The target is a MoaD/ThiS family protein from an Aerophobetes bacterium, possibly only one domain of it: MPEVLVKFYAGLKEKIGKSEVAVKANNPKEAIDALKYKLGDNFSRWVLGKDGLIKDHYVFLVNEQIVNKENLNTKKLKEGDILHIFPPIAGG
The starting binder is an antibody Fv, with VH and VL each numbered sequentially along its own chain: VH: QVQLQQPGAEVVKPGASVRLSCKASGYTFLANTFNWVKQRPGQGLEWIGNIIVVLNIINHNEKFKSKATLTADTSSSTAYMQLSSLTSDDSAVYYCARGEYGEPRFDYWGQGTTLTVSS VL: DVQMTQSPASLSVSVGETVTITCRASENIDNNLAWYQQKQGKSPQLLVYAADKLEAGVPSRFSGSGSGTQYSLKINSLQSEDFGSYYCQHDNNLSSTFGSGTKLEIK

A model of the two together, with the target as the first chain:
Amino acid sequence: MPEVLVKFYAGLKEKIGKSEVAVKANNPKEAIDALKYKLGDNFSRWVLGKDGLIKDHYVFLVNEQIVNKENLNTKKLKEGDILHIFPPIAGG
Amino acid sequence: QVQLQQPGAEVVKPGASVRLSCKASGYTFLANTFNWVKQRPGQGLEWIGNIIVVLNIINHNEKFKSKATLTADTSSSTAYMQLSSLTSDDSAVYYCARGEYGEPRFDYWGQGTTLTVSS
Amino acid sequence: DVQMTQSPASLSVSVGETVTITCRASENIDNNLAWYQQKQGKSPQLLVYAADKLEAGVPSRFSGSGSGTQYSLKINSLQSEDFGSYYCQHDNNLSSTFGSGTKLEIK
Repeated sequence: MPEVLVKFYAGLKEKIGKSEVAVKANNPKEAIDALKYKLGDNFSRWVLGKDGLIKDHYVFLVNEQIVNKENLNTKKLKEGDILHIFPPIAGG
Repeated sequence: QVQLQQPGAEVVKPGASVRLSCKASGYTFLANTFNWVKQRPGQGLEWIGNIIVVLNIINHNEKFKSKATLTADTSSSTAYMQLSSLTSDDSAVYYCARGEYGEPRFDYWGQGTTLTVSS
Repeated sequence: DVQMTQSPASLSVSVGETVTITCRASENIDNNLAWYQQKQGKSPQLLVYAADKLEAGVPSRFSGSGSGTQYSLKINSLQSEDFGSYYCQHDNNLSSTFGSGTKLEIK
């Protein structure tokens, strides 16, 4: 499995306590599952809903390409790819 | 390294429109906000608006909502601001400044474009 | 809309002095406040963000403080390169407001 760098943005960095984490994964869905395992509640609480699915309004990039939620399990990752996780920006 | 390239000067006639550019290099364009800031000679900084690129959201200072149109072109890593119906009051230096998504600060600034509106 | 009241408008001071510049917000801005330095003829440069966090590469003689509606920038032992204009800024990615600026001049 390729090693990829996961980057966190905005308040997610503070909540997780890191700006980035390396994981091995073939696609973004597997990367998210690896993060659940590696970081536990420090990740899951802020990114996942009670149903175990990604909370609304999160956006994902692989390098320079937006990846829609329905494609997270089909987008192929390569060694050295960067998966970017953007939480929603709260208005107020 | 992160750089924001702006043309140095533009001279235009009253009533015309102009499109100012801000070309970004050295990082992921979609992970940024791009902000536009006006500074008249000898005066302070005035925020015009921004684009939050990954969300495709545009925010304006109400004062500039009808004056400025903000866009971004991800294929060229370039942010744009179009200023319409130009008057002498629009003569100023215009900076582009970037922030990282969700970070409430502008950590990189372009060199500014000096716009002169003159007949 | 958040309004920022910055004072003083100008200061005439000597090298080695300590200066304090203040900003008051019209409402609680939750430390979403930054400070910028602008030298004549140049682009602004970030000094402090999140009210009290020093940007990398900025000398430690600069410091920010405050919370709620009241914020300050302090420059200890002023150096000759510190003369110029200073601006506070509220920003939350959805809107932004600069203070009117403080011009710091050699006495």
Every structure and every binding outcome described here is a computer prediction; nothing has been measured in a laboratory.

Q: The starting design is the first reference. What happens when CDR-H1 takes the mutation T28I and CDR-H2 takes I52E and V54T, all in VH?

A: This trial ranks far lower than the reference, which stays as it is. In the reference, T28 rests against the target's E64 and H84, I52 against I89, and V54 against I66 and F86. The variant's modelled placement is too uncertain to show what replaces those contacts. One likely problem is that I52E puts a charge where a greasy side chain met the greasy I89, but the three mutations can't be separated.

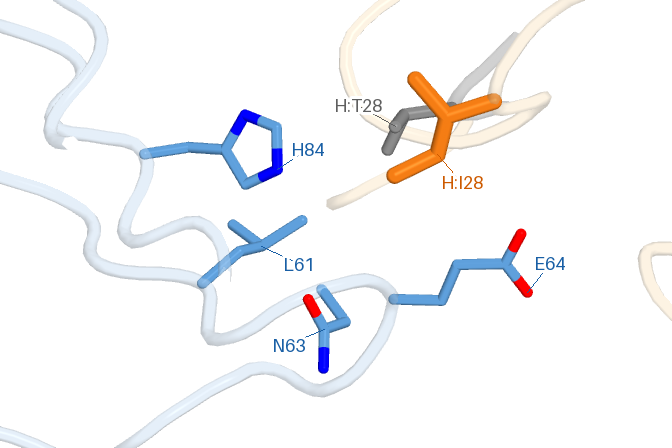
Close-up of VH T28I, with the old side chain gray, the new one orange and the target's L61, N63, E64 and H84 blue. Each close-up shows one of several predicted models, with close polar atoms joined by dashes; some don't hold up in repeat predictions, and the text doesn't count them.

Q: F29 sits next door in CDR-H1. What does the single mutation VH F29L do, trading an aromatic ring for a smaller greasy side chain?

A: It underperforms the reference in silico by a wide margin and is not kept. F29 makes only slight contact with the target's E64, so the lost contact hardly explains so large a drop. The ring may matter more for supporting the loop than for touching the target, but the model places this variant too uncertainly to tell.

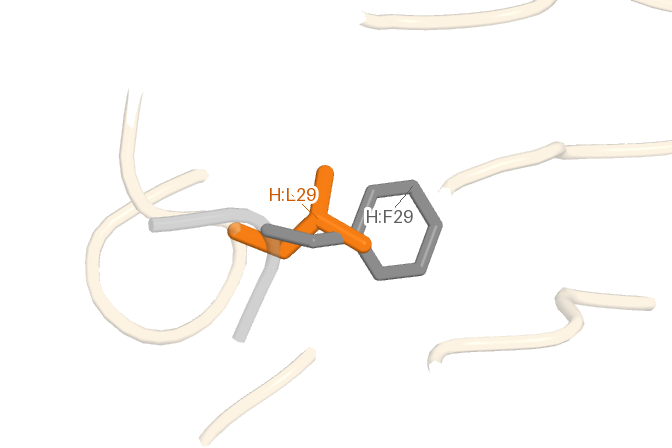
Close-up of VH F29L laid onto the earlier design's pose, with no target residue close enough to be drawn.

Q: Now three mutations come together: VH Y101V and G102R in CDR-H3, and VL N92K in CDR-L3. Does the reference gain or lose?

A: It loses badly: the variant is predicted to bind far worse, and the reference stands. Y101 is a busy residue, lying against the target's Y9, F86, P87 and I89 while its side chain hydrogen-bonds to the backbone of P87. Valine is smaller and has no hydroxyl, so it can't make that bond. G102 and VL N92 touch the target only lightly, yet both gain a positive charge here, so Y101V can't take all the blame.

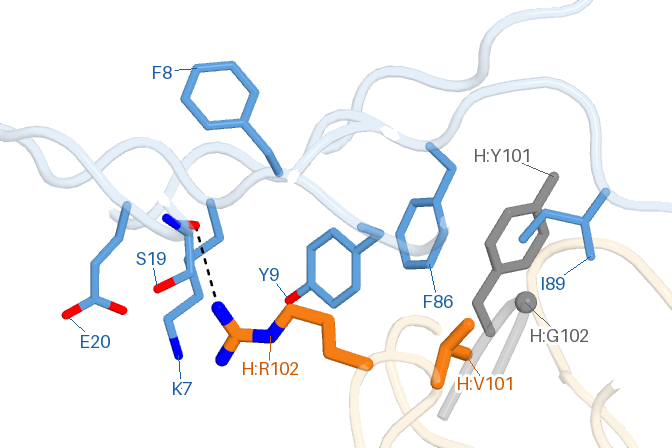
Close-up of VH Y101V and G102R, with the target's K7, F8, Y9, S19, E20, F86 and I89.

Q: What if VH L30A trims a side chain in CDR-H1 while VH G102P stiffens CDR-H3?

A: The pair is predicted to diminish binding severely, so neither mutation is carried forward. L30 covers the target's L61 and the side of E64, and alanine has much less surface to offer them. G102 grazes A10 and I89, and proline is more rigid than glycine. Either change could be responsible, and the variant's pose is too unsure to decide.

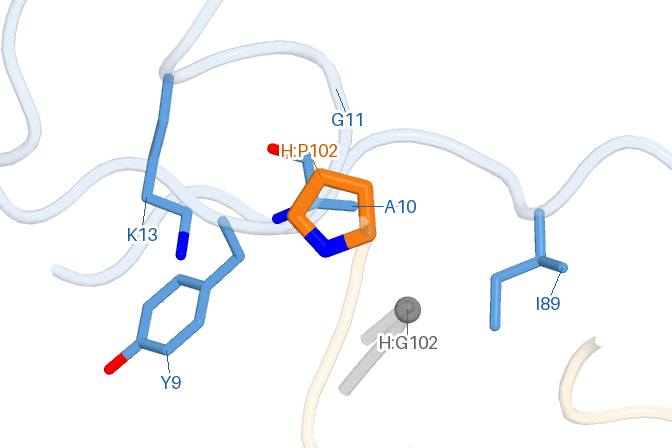
Close-up of VH G102P laid onto the earlier design's pose, with the target's Y9, A10, G11, K13 and I89.

Q: Turning to VL, how does the reference respond to K53N in CDR-L2 together with L94Y in CDR-L3?

A: The double mutant outperforms it in silico and becomes the new reference, carrying both mutations. L94 only brushed the target's A90 and G91. Y94 lies against I89, G91 and G92, and its side chain hydrogen-bonds to the backbone of I89. Position 53 has no lasting contact before or after. The broader contact at position 94 is a plausible source of the gain, even though the salt bridge from VH E103 to the target's K13 disappears in this model.

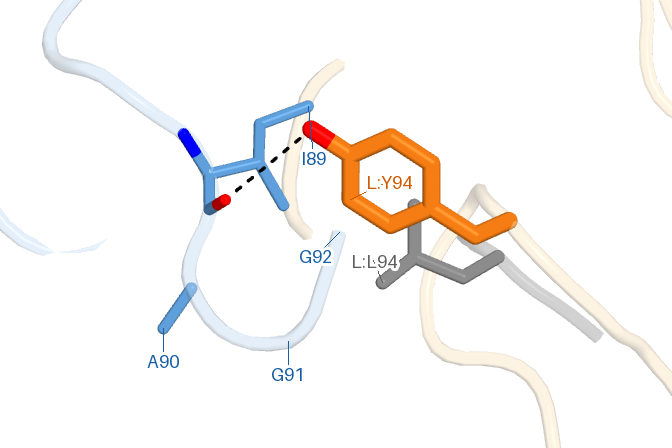
Close-up of VL L94Y, with the target's I89, A90, G91 and G92.

Q: VH F34M swaps an aromatic side chain in CDR-H1 for a flexible, still greasy one. Which way does the prediction move?

A: Up: the mutation is predicted to bind better, and M34 joins the reference. Neither F34 nor M34 holds on to any target residue, so the contacts don't explain the gain. An indirect effect through the antibody's own packing is possible, but nothing here shows it.

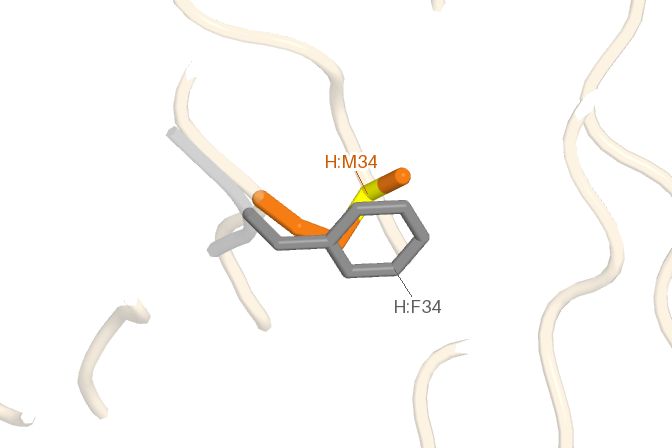
Close-up of VH F34M, with no target residue close enough to be drawn.

Q: Three VH mutations now arrive at once: N32S in CDR-H1, I57Q in CDR-H2 and R105Y in CDR-H3. What do they do as a group?

A: The group ranks higher than the reference, and all three are carried forward. None of these positions has a lasting target contact, old or new. The changes appear elsewhere: VH E103 regains its salt bridge with the target's K13, and E100 now also lies against Y9, while Y101 gives up A10. Removing the positive charge of R105 may leave the loop's acids freer to meet K13, but the trial can't single out one mutation.

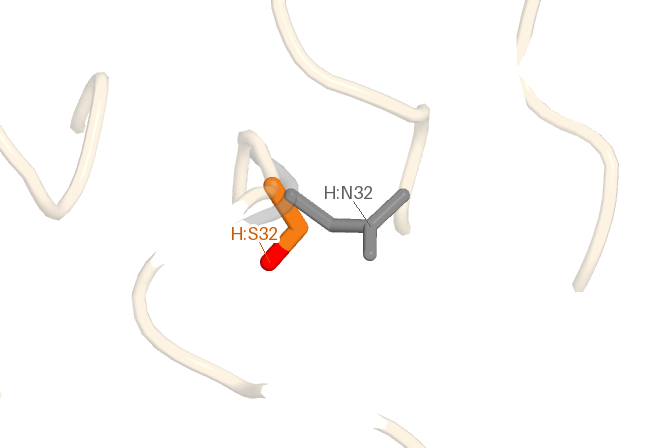
Close-up of VH N32S, with no target residue close enough to be drawn.

Q: E100 is in CDR-H3. What does the lone mutation VH E100W do, exchanging an acid for a large aromatic?

A: It is predicted to bind more weakly, so E100 stays. In the reference this glutamate sits against the target's Y9 and forms a salt bridge with K13. W100 keeps neither contact, and neighbouring Y101 also loses its hold on Y9. Tryptophan has no negative charge to pair with K13, which probably accounts for part of the loss.

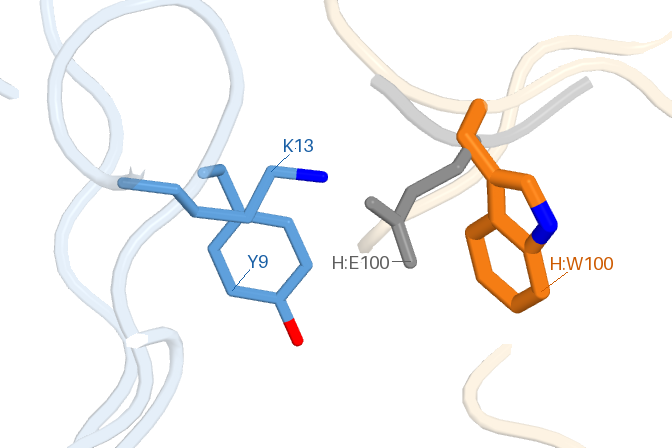
Close-up of VH E100W, with the target's Y9 and K13.

Q: What is the effect of VH L55P in CDR-H2 combined with G102R and E103N in CDR-H3?

A: The trio falls far below the reference in the predicted ranking, and nothing is carried forward. E103 is the other acid bridging to the target's K13, and asparagine is neutral, so that attraction should go. L55 touches V59 only slightly, and G102 is just as light on A10 and I89. The variant has no dependable pose, so the damage can't be divided among the three.

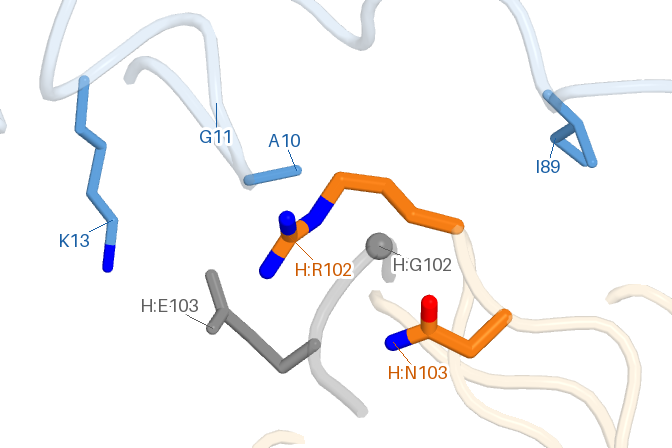
Close-up of VH G102R and E103N, with the target's A10, G11, K13 and I89.

Q: VH L30G removes a side chain from CDR-H1, and VH E100R reverses a charge in CDR-H3. How does the pair fare?

A: It is predicted to bind much more weakly, and the reference is unchanged. L30's cover over the target's L61 and E64 is gone; instead, the backbones of G30 and F29 hydrogen-bond to E64. R100 loses the contacts with Y9 and K13, and V54 lets go of I66. Arginine carries the same charge as K13, so repulsion is a fair suspicion, but L30G may be just as costly.

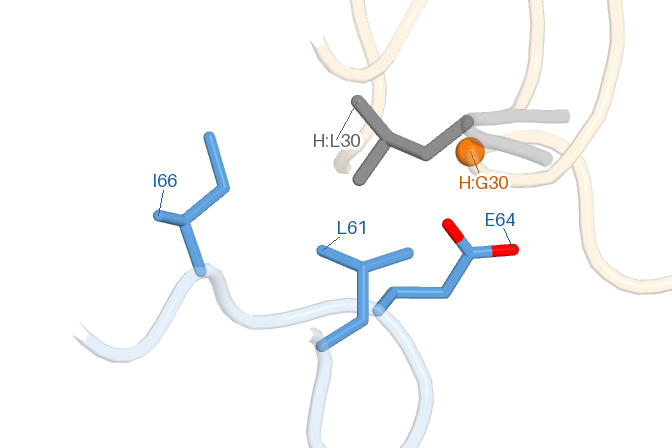
Close-up of VH L30G, with the target's L61, E64 and I66.

Q: Can CDR-H3 take G102L, E103D and P104H together, all in VH?

A: Not without a cost: this variant ranks lower than the reference, which is retained. D103 keeps the salt bridge with the target's K13, and L102 gains firm contact with A10 and I89. Meanwhile Y101 loses I89, L30 loses E64, and the hydrogen bond from VL Y94 moves from the backbone of I89 to that of A90. Leucine's bulk may be displacing its neighbours, so its own new contacts bring no net gain.

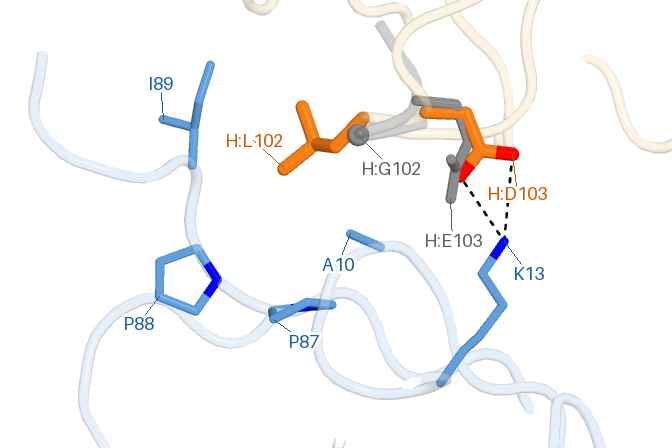
Close-up of VH G102L and E103D, with the target's A10, K13, P87, P88 and I89.

Q: Suppose E103 is left alone, VH G102L and P104H are made again, and VL N32L is added in CDR-L1. Does the result change?

A: Little changes: the variant is still predicted to bind worse than the reference. L102 again settles on the target's A10 and I89, while Y101 again loses I89 and L30 loses E64. This time VL N93 gives up I89 as well. E103D is therefore not needed for the drop, and suspicion shifts to the shared pair, G102L and P104H. H104 has no lasting contact, but the two are never separated.

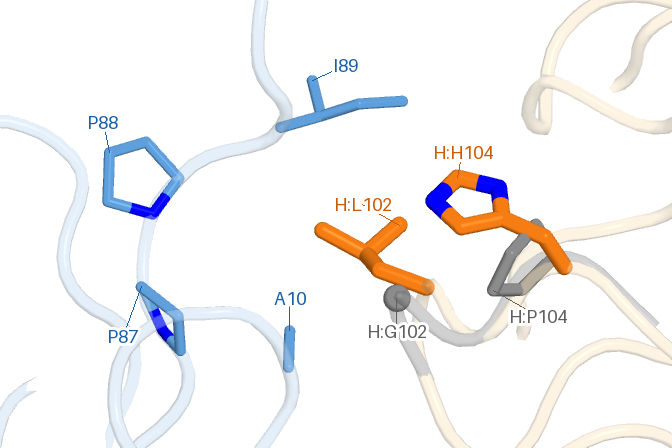
Close-up of VH G102L and P104H, with the target's A10, P87, P88 and I89.

Q: What if VH L55V shortens a side chain in CDR-H2 while VL Y94F removes a hydroxyl in CDR-L3?

A: The variant ranks level with the reference, so neither mutation is adopted. F94 loses the hydrogen bond to the backbone of the target's I89 but still lies against I89, G91 and G92. V55 grazes V59 just as L55 does. The bond at position 94 may therefore add little, unless L55V hides a loss.

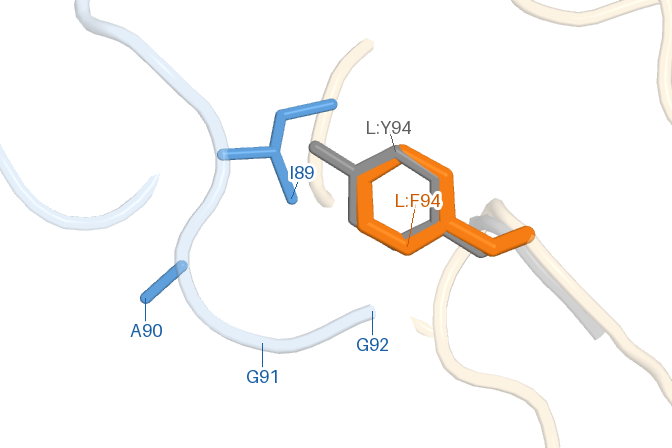
Close-up of VL Y94F, with the target's I89, A90, G91 and G92.

Q: CDR-L3 is tested again with VL N92D and Y94K. Does replacing the aromatic ring with a charged chain matter?

A: The prediction barely moves, and the reference keeps its N92 and Y94. K94 has only loose contact with the target's I89, A90 and G91, and D92 grazes I89 much as N92 does. Losing Y94's closer contacts without a clear penalty suggests this edge of the interface is forgiving, though N92D could be offsetting a cost.

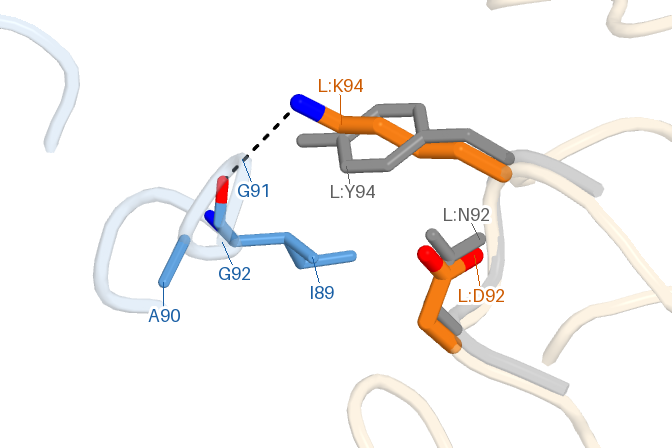
Close-up of VL Y94K and N92D, with the target's I89, A90, G91 and G92.

Q: How does the reference compare with a variant carrying VH G99S, VL N32L and VL S95T?

A: The two are predicted to bind about equally well, so the reference stays. None of the three positions has a lasting target contact before or after, which fits the flat result.

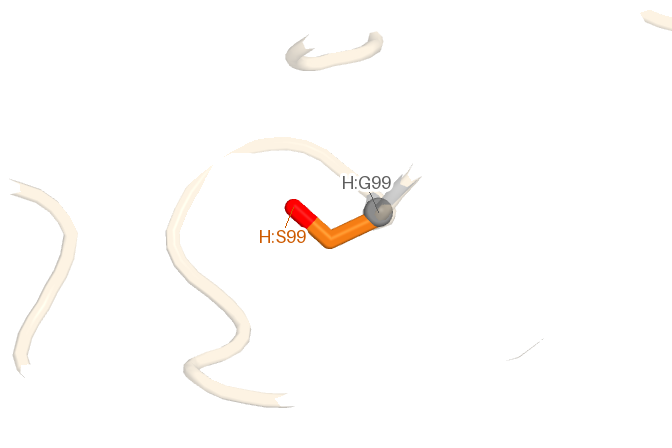
Close-up of VH G99S, with no target residue close enough to be drawn.

Q: L30 has already been cut down to alanine and to glycine. What does the single mutation VH L30Y do, going larger instead?

A: It neither outperforms nor underperforms the reference in silico, and L30 remains. Y30 keeps the contacts with the target's L61 and E64 and adds I66. Extra surface alone evidently brings no predicted gain here.

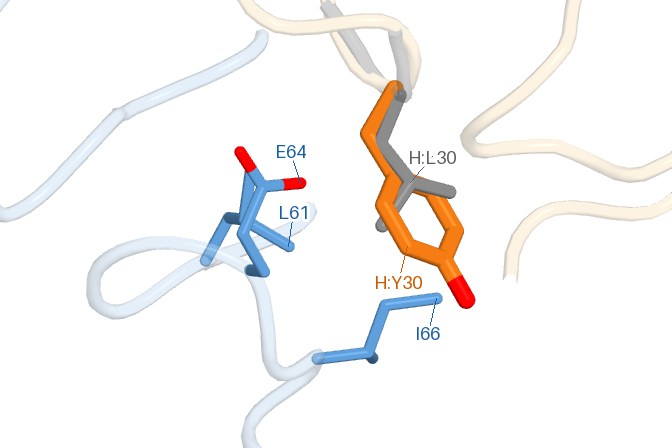
Close-up of VH L30Y, with the target's L61, E64 and I66.

The best design overall is therefore the reference set by the trial of N32S, I57Q and R105Y. It carries those three and F34M in VH, plus K53N and L94Y in VL, and is predicted to bind far better than the starting design: VH: QVQLQQPGAEVVKPGASVRLSCKASGYTFLASTMNWVKQRPGQGLEWIGNIIVVLNQINHNEKFKSKATLTADTSSSTAYMQLSSLTSDDSAVYYCARGEYGEPYFDYWGQGTTLTVSS VL: DVQMTQSPASLSVSVGETVTITCRASENIDNNLAWYQQKQGKSPQLLVYAADNLEAGVPSRFSGSGSGTQYSLKINSLQSEDFGSYYCQHDNNYSSTFGSGTKLEIK

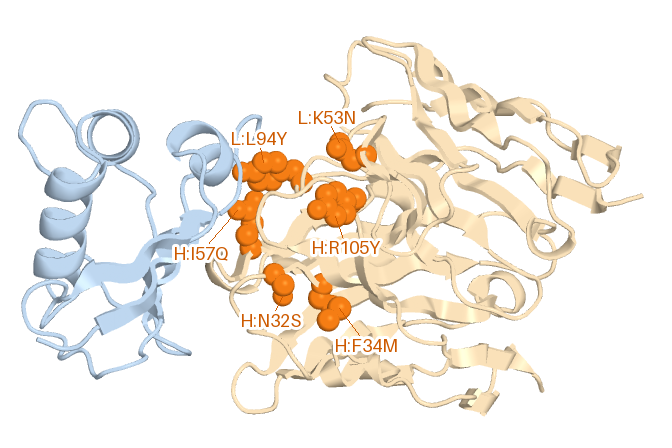
The whole final complex, with the target pale blue, the binder pale orange and the side chains that differ from the start shown as orange spheres.

What does this target want from a binder? The predictions favor acids in CDR-H3 facing the target's K13. At VH 100, glutamate beats tryptophan in a clean comparison, and arginine appears only in a poor pair. At VH 103, aspartate also keeps the salt bridge, while asparagine appears only in a failed trio.

Beside them, Y101 spans Y9, F86, P87 and I89, so a large aromatic with a hydroxyl looks worth keeping, although its one replacement was not tested alone. G102 is best left small: arginine, proline and leucine all appear in losing combinations, never by themselves.

In CDR-H1 and CDR-H2, greasy side chains suit the target's L61, I66 and F86. Position 30 accepts leucine or tyrosine, while alanine and glycine occur only in failed pairs. V54 is worth keeping greasy, and F29 is worth keeping despite its slight contact. In VL, position 94 is tolerant: tyrosine, phenylalanine and lysine rank alike, the last two alongside other mutations. Above all, avoid losing the acids that face K13 or crowding the loop around G102.